# Mutating a minibinder against a Wenxinia marina TetR-family repressor

The target is a TetR-family bacterial transcriptional repressor from Wenxinia marina.

Target sequence: MKDLAGAAGMSAGNFYRYFSSKDAIIEAMVAHDLTEVDGAMRVVLGAGDPRETLLAALAERIDDAACRSDGAIWAEIEAAAIRRPAVRQSLERLEATIARSITRVFARMSGLPEAEAHSRFQAHAQLLIVIVKGATVQLGRGHEDAADHAELRRLVLRTVGQLLDDVATTARKTTE

Starting binder sequence: SIEEMREPMKKYAKENGGSEHTFDVAFKLAEIFIDEQGKEYSKEEILEIFKKAFDLVEELLLED

A model of the two together, with the target as the first chain:
């Protein structure tokens, strides 16, 4: 069966080796998302206003998920993680890396050393991940009621803003 | 860009009985592959990459 690969002059072996199983496909999607998140977080860390830049980046991610229907794909990956240890491990590595990036932003926002931000605010970083993940799934799935989507989007971003403010307030209390 | 090819890809998926979910997954796989190669591809090559991704997704969904 010599099909599209031969006609394209492209190595069919390279494509199919990259996507050799359901787990390999999921791992590729997780790794790609990490690359995109890393890029976004570097922009936030270099920005003059990391709080507002993070909120803008999260809004863009949520909007992209809604536009591209990525929420349904990520819901499938989360479901696979329940039954497939390899997928669970991939997601755990992704989330740990994202959480570390978030606590670096917390350090930048609060003027704390990174090690202190990591030790004090891990749960806040995890909560941010929980909120964005849920928003990505919910807002990336629905497209029939634009007003309901807009309200939820607004409340998600407001809630994340409040979380960031709580980090800043909490950091100041222990320093004084 | 891969976004310019969205309509021909949708046409292919519809003609081959693909669901919207299959299309979305296949589109994402094609995007990932193209990004990983670090090359510019012609419109024809992008469509062929999508067709490979679509056929693979269809095959994997039948396994479930």
């Amino acid at each position: 069966m010599k099909d599209l690969a031969g006609a394209a002059g492209m190595s069919a072996g390279n494509f199919y080796r990259y996507f050799s199983s359901k787990d390999a496909i999921i791992e590729a999607m997780v790794a790609h998302d990490l690359t995109e998140v890393d890029g976004a977080m570097r922009v936030v860390l270099g920005a003059g206003d990391p709080r507002e830049t993070l909120l803008a980046a999260l809004a863009e991610r949520i909007d992209d998920a809604a536009c591209r229907s990525d929420g349904a794909i990520w819901a499938e990956i989360e479901a696979a993680a329940i039954r497939r240890p390899a997928v669970r491990q991939s997601l755990e590595r992704l989330e740990a890396t994202i959480a570390r990036s978030i606590t670096r932003v917390f350090a930048r926002m609060s003027g704390l050393p990174e090690a202190e931000a990591h030790s004090r605010f891990q749960a806040h970083a995890q909560l941010l991940i929980v909120i964005v993940k849920g928003a990505t799934v919910q807002l990336g799935r629905g497209h029939e009621d634009a007003a309901d989507h807009a309200e939820l989007r607004r409340l998600v971003l407001r809630t994340v803003g409040q979380l960031l403010d709580d980090v800043a307030t909490t950091a100041r209390k222990t320093t004084e | 860009s891969i976004e310019e090819m969205r309509e021909p890809m949708k046409k292919y998926a519809k003609e081959n009985g693909g669901s919207e979910h299959t299309f979305d997954v296949a589109f994402k796989l094609a995007e990932i592959f193209i990004d990983e190669q670090g090359k510019e591809y012609s419109k024809e090559e992008i469509l062929e990459i999508f067709k490979k991704a679509f056929d693979l997704v269809e095959e994997l969904l039948l396994e479930d």

All structures and binding changes here are computed predictions, not experimental observations.

## Step 1: methionine in place of Ile49

Q: Binder Ile49, in helix 3, grazes target Phe15. Is predicted binding better or worse with methionine?

A: Worse. The variant has no reliable modelled pose, so the cause is unclear. The starting design remains the baseline.

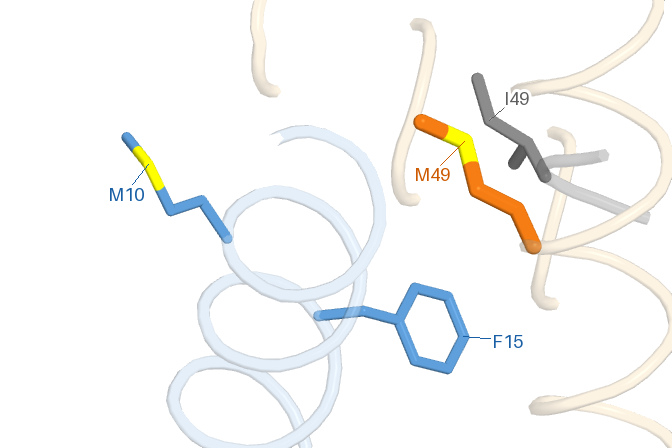
Methionine in place of Ile49 near target Met10 and Phe15, with the old side chain gray, the new orange and the target's residues blue. These views use one predicted model apiece and draw its polar contacts as dashes; only those that persist from model to model count as bonds in the text.

## Step 2: methionine in place of Ile32, phenylalanine in place of Leu60

Q: Binder Ile32, in helix 2, rests against target Met29 and His32, while Leu60, in helix 3, brushes target Lys22 and Ile25. What affinity change is expected from mutating both?

A: A decrease, so the baseline stays. The pose is uncertain, and neither mutation can be blamed alone.

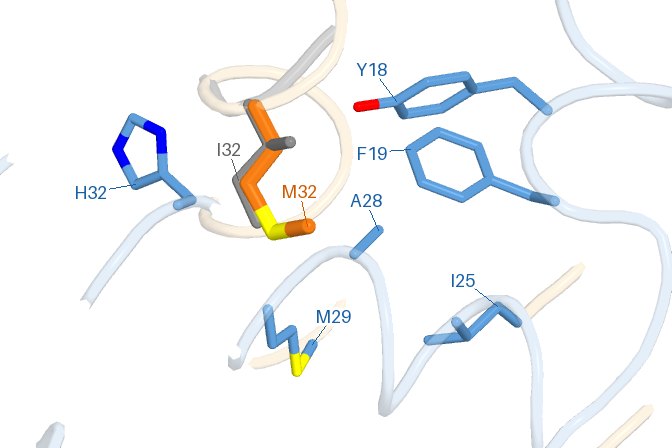
Methionine in place of Ile32, overlaid on the earlier pose, near target Ala28, Met29 and His32.

## Step 3: leucine in place of His21 and of Ile49

Q: Binder His21, in helix 2, meets target Glu76, and Ile49 grazes target Phe15. Would the double-leucine variant be preferred over the baseline?

A: Yes, it is predicted to bind better and becomes the baseline. Leu21 contacts target Ala72, Ile73 and Glu76, while Leu49 contacts target Met10 and Phe15. Fuller nonpolar packing probably helps, though the mutations' shares cannot be separated.

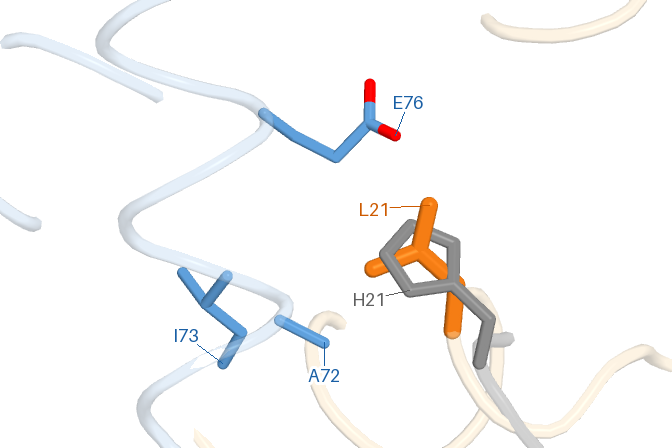
Leucine in place of His21, beside target Ala72, Ile73 and Glu76.

## Step 4: leucine in place of Arg6, valine in place of Ile32

Q: Binder Arg6, in helix 1, lies near the like-charged target Arg68, and Ile32 meets target Met29 and His32. Is this pair of mutations a good or bad idea?

A: A bad idea: predicted binding drops sharply, and the baseline stays. No dependable pose emerges. Valine may underfill the site, but the Arg6 mutation could also be responsible.

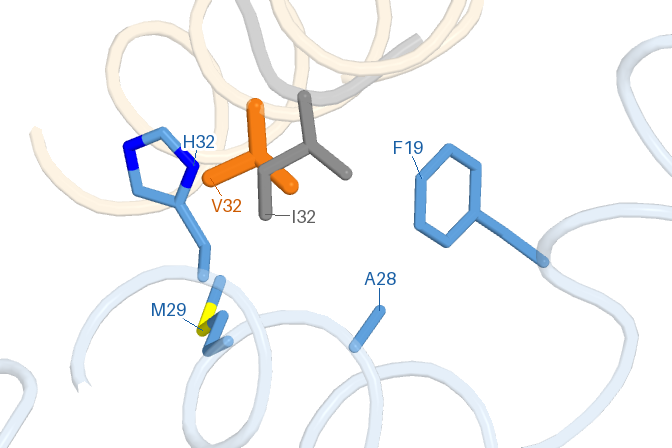
Valine in place of Ile32, near target Phe19, Ala28, Met29 and His32.

## Step 5: phenylalanine in place of Leu61

Q: Binder Leu61, in the tail after helix 3, makes no lasting target contact. Is predicted binding better or worse with phenylalanine?

A: Better, and this becomes the baseline. Phe61 nestles among target Lys22, Ile25, Ile26, Met29 and Glu76, and a backbone hydrogen bond links it to Lys22. The larger ring seems to reach a mostly nonpolar patch that leucine misses.

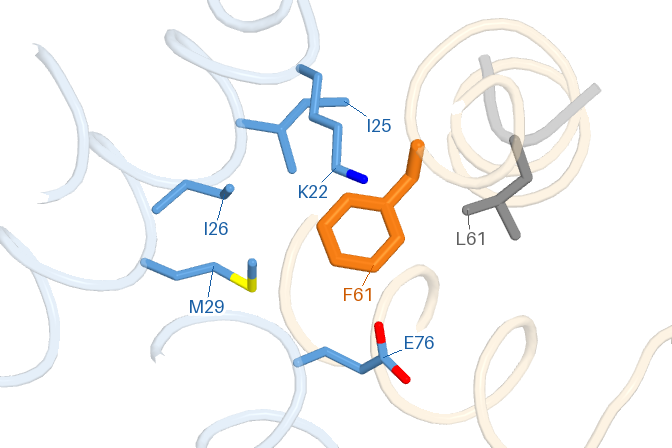
Phenylalanine in place of Leu61, among target Lys22, Ile25, Ile26, Met29 and Glu76.

## Step 6: asparagine in place of Gln37

Q: Binder Gln37, in helix 2, hydrogen-bonds to target Asn14 and Tyr18. What affinity change is expected with asparagine?

A: None to speak of, so the baseline keeps glutamine. The shorter amide loses those bonds and only skims target Asn14, suggesting that they contribute little.

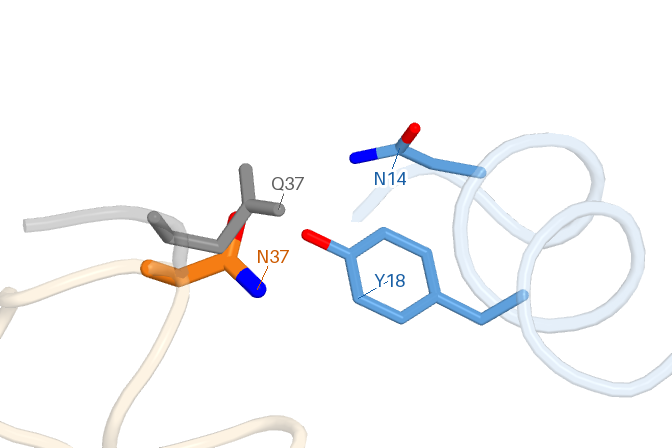
Asparagine in place of Gln37, near target Asn14 and Tyr18.

## Step 7: tyrosine in place of Leu29

Q: Binder Leu29, in helix 2, sits against target Phe19, Ile25 and Met29. Would the tyrosine variant be preferred?

A: No, the baseline is predicted to bind far better. Tyr29 adds contacts with target Tyr18 and Ala28, including a hydrogen bond to the Tyr18 backbone. However, the pose shifts, and binder Asp35 loses its hydrogen bond to target His32. The ring is probably too bulky for this hydrophobic site.

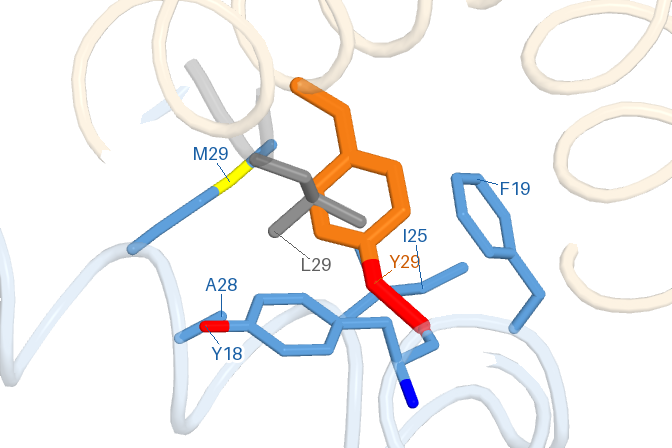
Tyrosine in place of Leu29, among target Tyr18, Phe19, Ile25, Ala28 and Met29.

## Step 8: alanine in place of Val57

Q: Binder Val57, in helix 3, has no consistent target contact. Is alanine a good or bad idea?

A: A good idea: predicted affinity rises, giving a new baseline. Ala57 makes no lasting contact either, but binder Ile32 gains target Ala28 and binder Lys52 gains target Ala12 and Tyr16, while some other contacts fade. The effect looks indirect, perhaps through alanine's preference for helices or a resettling of the binder.

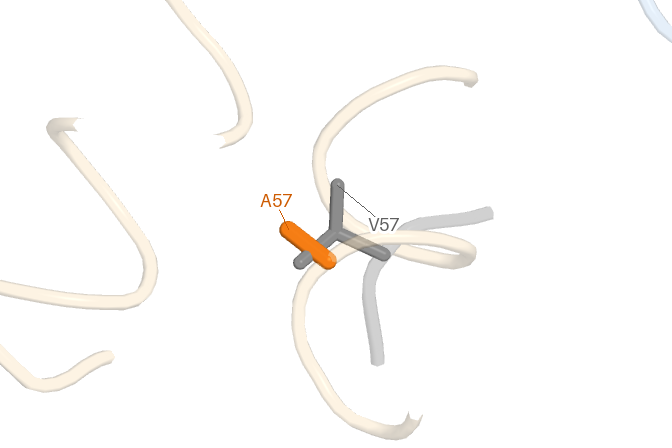
Alanine in place of Val57, with no target residue close enough to draw.

## Step 9: arginine in place of Lys28, valine in place of Tyr41

Q: Binder Lys28, in helix 2, lies along target Met29 and Ile73 and forms a salt bridge with Asp70, close to Arg68. Binder Tyr41, in a loop, has no stable target contact. Is predicted binding better or worse after both mutations?

A: Much worse, so the baseline stays. Arg28 loses the packing and salt bridge but remains near the repelling target Arg68. That could explain the drop, although Val41, also out of contact, might disturb the binder's fold.

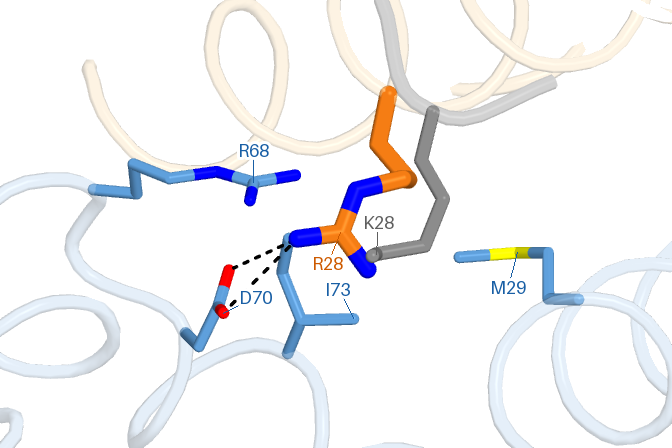
Arginine in place of Lys28, near target Met29, Arg68, Asp70 and Ile73.

## Step 10: tyrosine in place of Ile32

Q: Binder Ile32 now touches target Ala28, Met29 and His32. What affinity change is expected with tyrosine?

A: A large decrease, and the baseline stays. Tyr32 keeps target Met29 and His32 but loses Ala28, and binder Lys28 parts from target Met29. The site seems to suit isoleucine's compact, branched shape.

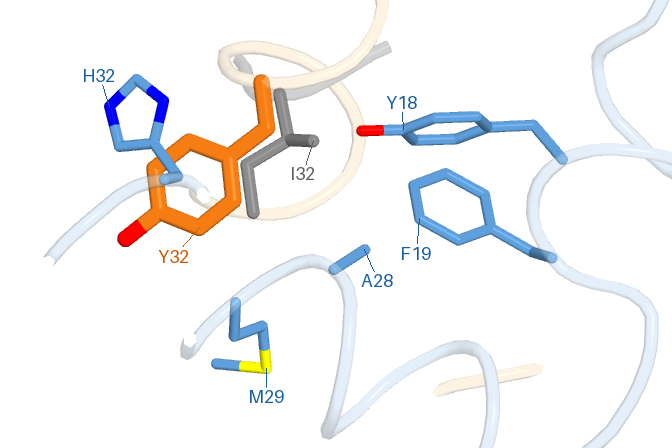
Tyrosine in place of Ile32, near target Ala28, Met29 and His32.

## Step 11: methionine in place of Lys52

Q: Binder Lys52, in helix 3, lies across target Ala12, Phe15 and Tyr16. Would the methionine variant be preferred?

A: No; neither is predicted to bind better, so lysine stays. Met52 touches the same residues, suggesting that the long nonpolar stretch matters more than the charge.

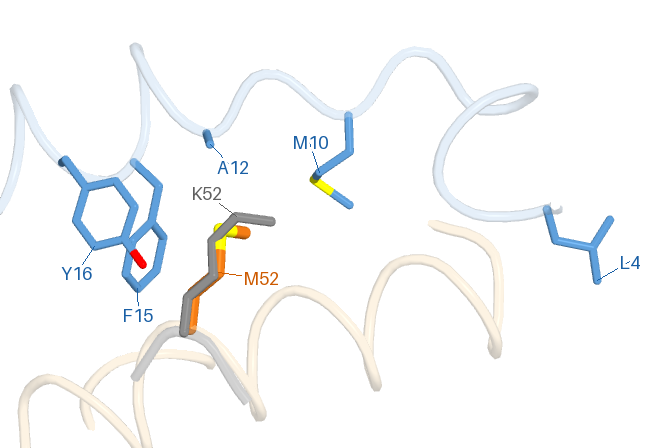
Methionine in place of Lys52, beside target Ala12, Phe15 and Tyr16.

## Step 12: glutamate in place of Asp55

Q: Binder Asp55, in helix 3, just reaches target Tyr16. Is glutamate a good or bad idea?

A: Neither, really. Predicted binding holds steady, as does the baseline. Glu55 has the same charge and the same marginal contact.

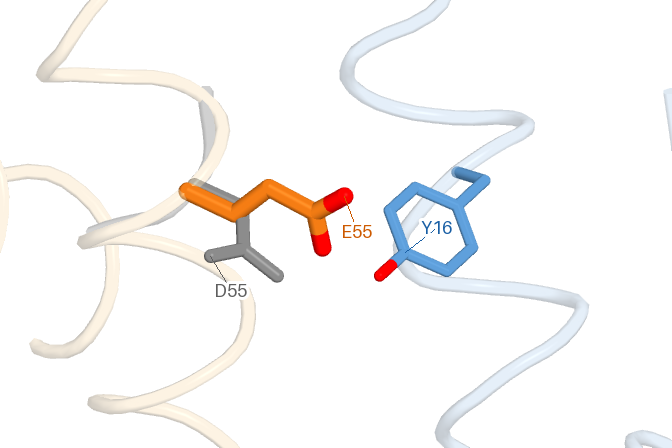
Glutamate in place of Asp55, near target Tyr16.

## Step 13: lysine in place of Glu48, leucine in place of Phe61

Q: Binder Glu48, in helix 3, touches target Leu4, while Phe61 now meets target Ile26, Glu76 and Ile77. Is predicted binding better or worse after both mutations?

A: Far worse, so the baseline stays. Neither new residue holds a target contact, and backbone hydrogen bonds between binder Glu59 and Leu62 and target Lys22 disappear. Given step 5, losing the ring probably contributes, though Lys48 may too.

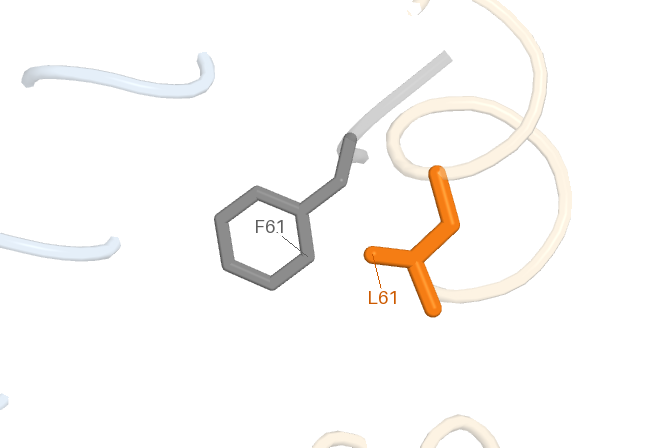
Leucine in place of Phe61, with the old binder overlaid on the new pose and no target residue close enough to draw.

## Step 14: leucine in place of Phe33, tryptophan in place of Glu63

Q: Binder Phe33, in helix 2, contacts target Met10, Asn14, Phe15, Tyr18 and Phe19. Glu63, in the binder's tail, forms a salt bridge with target Arg83. What affinity change is expected from mutating both?

A: A large decrease, so the baseline stays. Leu33 keeps target Phe15 and Phe19 but trades the rest for Leu4 and Ala8. Trp63 spreads over target Lys22, Ile26, Ala80, Arg83 and Arg84, without the salt bridge. Lost aromatic packing, lost charge pairing or both could be responsible.

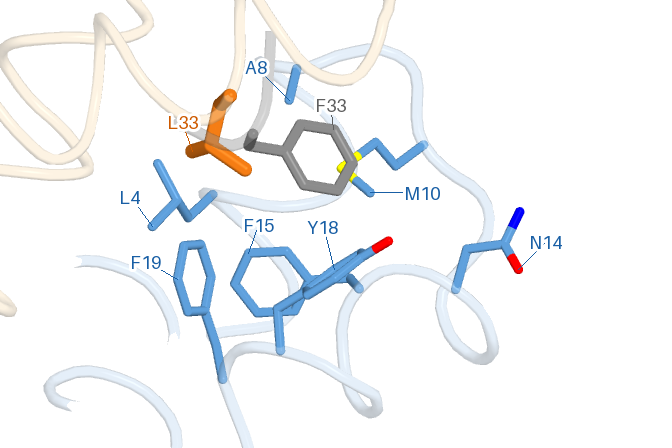
Leucine in place of Phe33, near target Leu4, Ala8, Met10, Phe15 and Phe19.

## Step 15: lysine in place of Glu36

Q: Binder Glu36, in helix 2, leans on target Tyr18. Would the lysine variant be preferred?

A: No, the baseline is predicted to bind much better. Lys36 still touches target Tyr18, so that contact does not explain the drop. Binder Glu31 loses its salt bridge to target Arg68 and binder Phe61 leaves target Ile26, hinting that the charge reversal unsettles the wider interface.

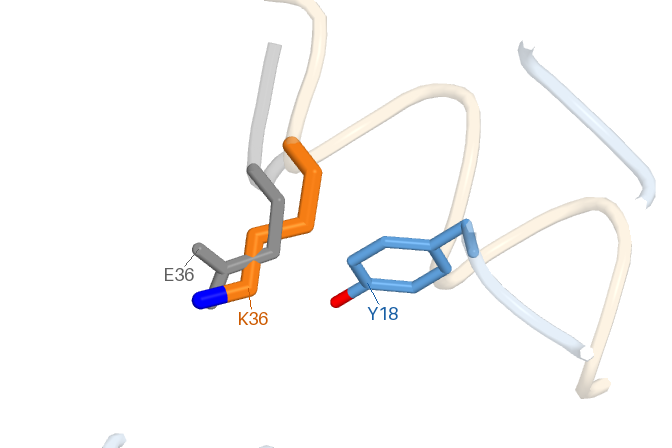
Lysine in place of Glu36, beside target Tyr18.

## Step 16: alanine in place of Glu45

Q: Binder Glu45, in helix 3, touches target Ala7 and hydrogen-bonds to the backbone of Ala8. Is alanine a good or bad idea?

A: Neither: predicted binding is similar, and the baseline stays. Ala45 loses these contacts, which are probably peripheral.

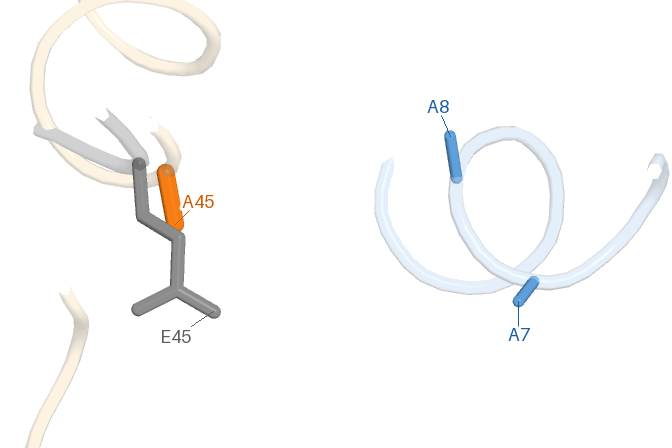
Alanine in place of Glu45, near target Ala7 and Ala8.

## Step 17: tyrosine in place of Glu31

Q: Binder Glu31, in helix 2, forms a salt bridge with target Arg68. Is predicted binding better or worse with tyrosine?

A: Neither, so glutamate stays. Tyr31 rests against target His32, which loses its hydrogen bond to binder Asp35. Either the new packing compensates or the lost interactions are worth little.

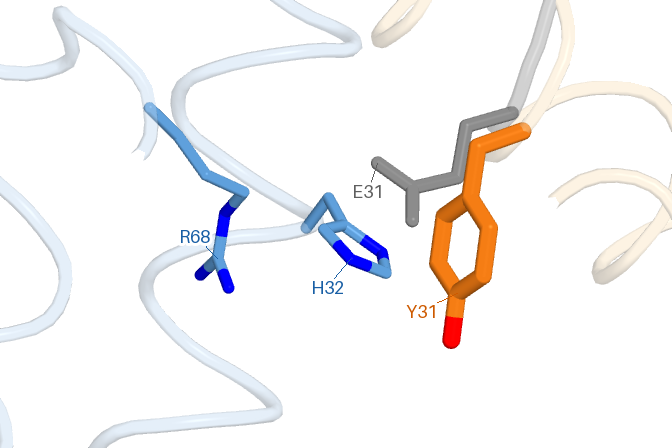
Tyrosine in place of Glu31, near target His32 and Arg68.

## The resulting design

The best design is the baseline from step 8, carrying leucine in place of His21 and Ile49, phenylalanine in place of Leu61, and alanine in place of Val57. It is predicted to bind far better than the starting design, with a confidently modelled interface.

Final binder sequence: SIEEMREPMKKYAKENGGSELTFDVAFKLAEIFIDEQGKEYSKEEILELFKKAFDLAEELFLED

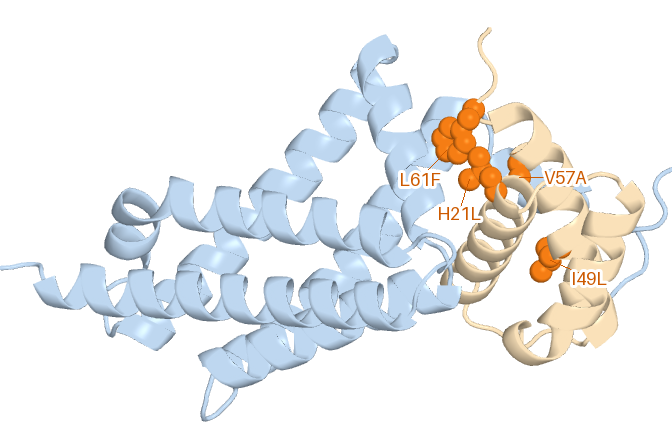
The whole final complex, with the target pale blue, the binder pale orange and side chains that differ from the start as orange spheres.

## What this target wants from a binder

The predictions favor closely fitted hydrophobic side chains. Binder Leu29 and Ile32 supply medium-sized aliphatic groups to the target surface formed by Phe19, Ile25, Ala28 and Met29, and binder Phe61 supplies a ring near target Ile26 and Ile77. Binder Phe33, Leu49 and Leu56 cover target Phe15, while binder Leu21 meets target Ile73. Positions 21 and 33 are tested only in paired mutations, and Leu56 is untested.

The predictions also favor a small alanine at binder position 57 and glutamate at 36. More tentatively, they favor binder Lys28 opposite target Asp70 and binder Glu63 opposite target Arg83. Binder positions 31, 37, 45, 52 and 55 tolerate the substitutions tried.

The mutations to avoid, by these predictions, are tyrosine at binder position 29 or 32, lysine at 36, methionine at 49 and a return to leucine at 61. Extra contacts appear to help only when the rest of the binder stays well seated.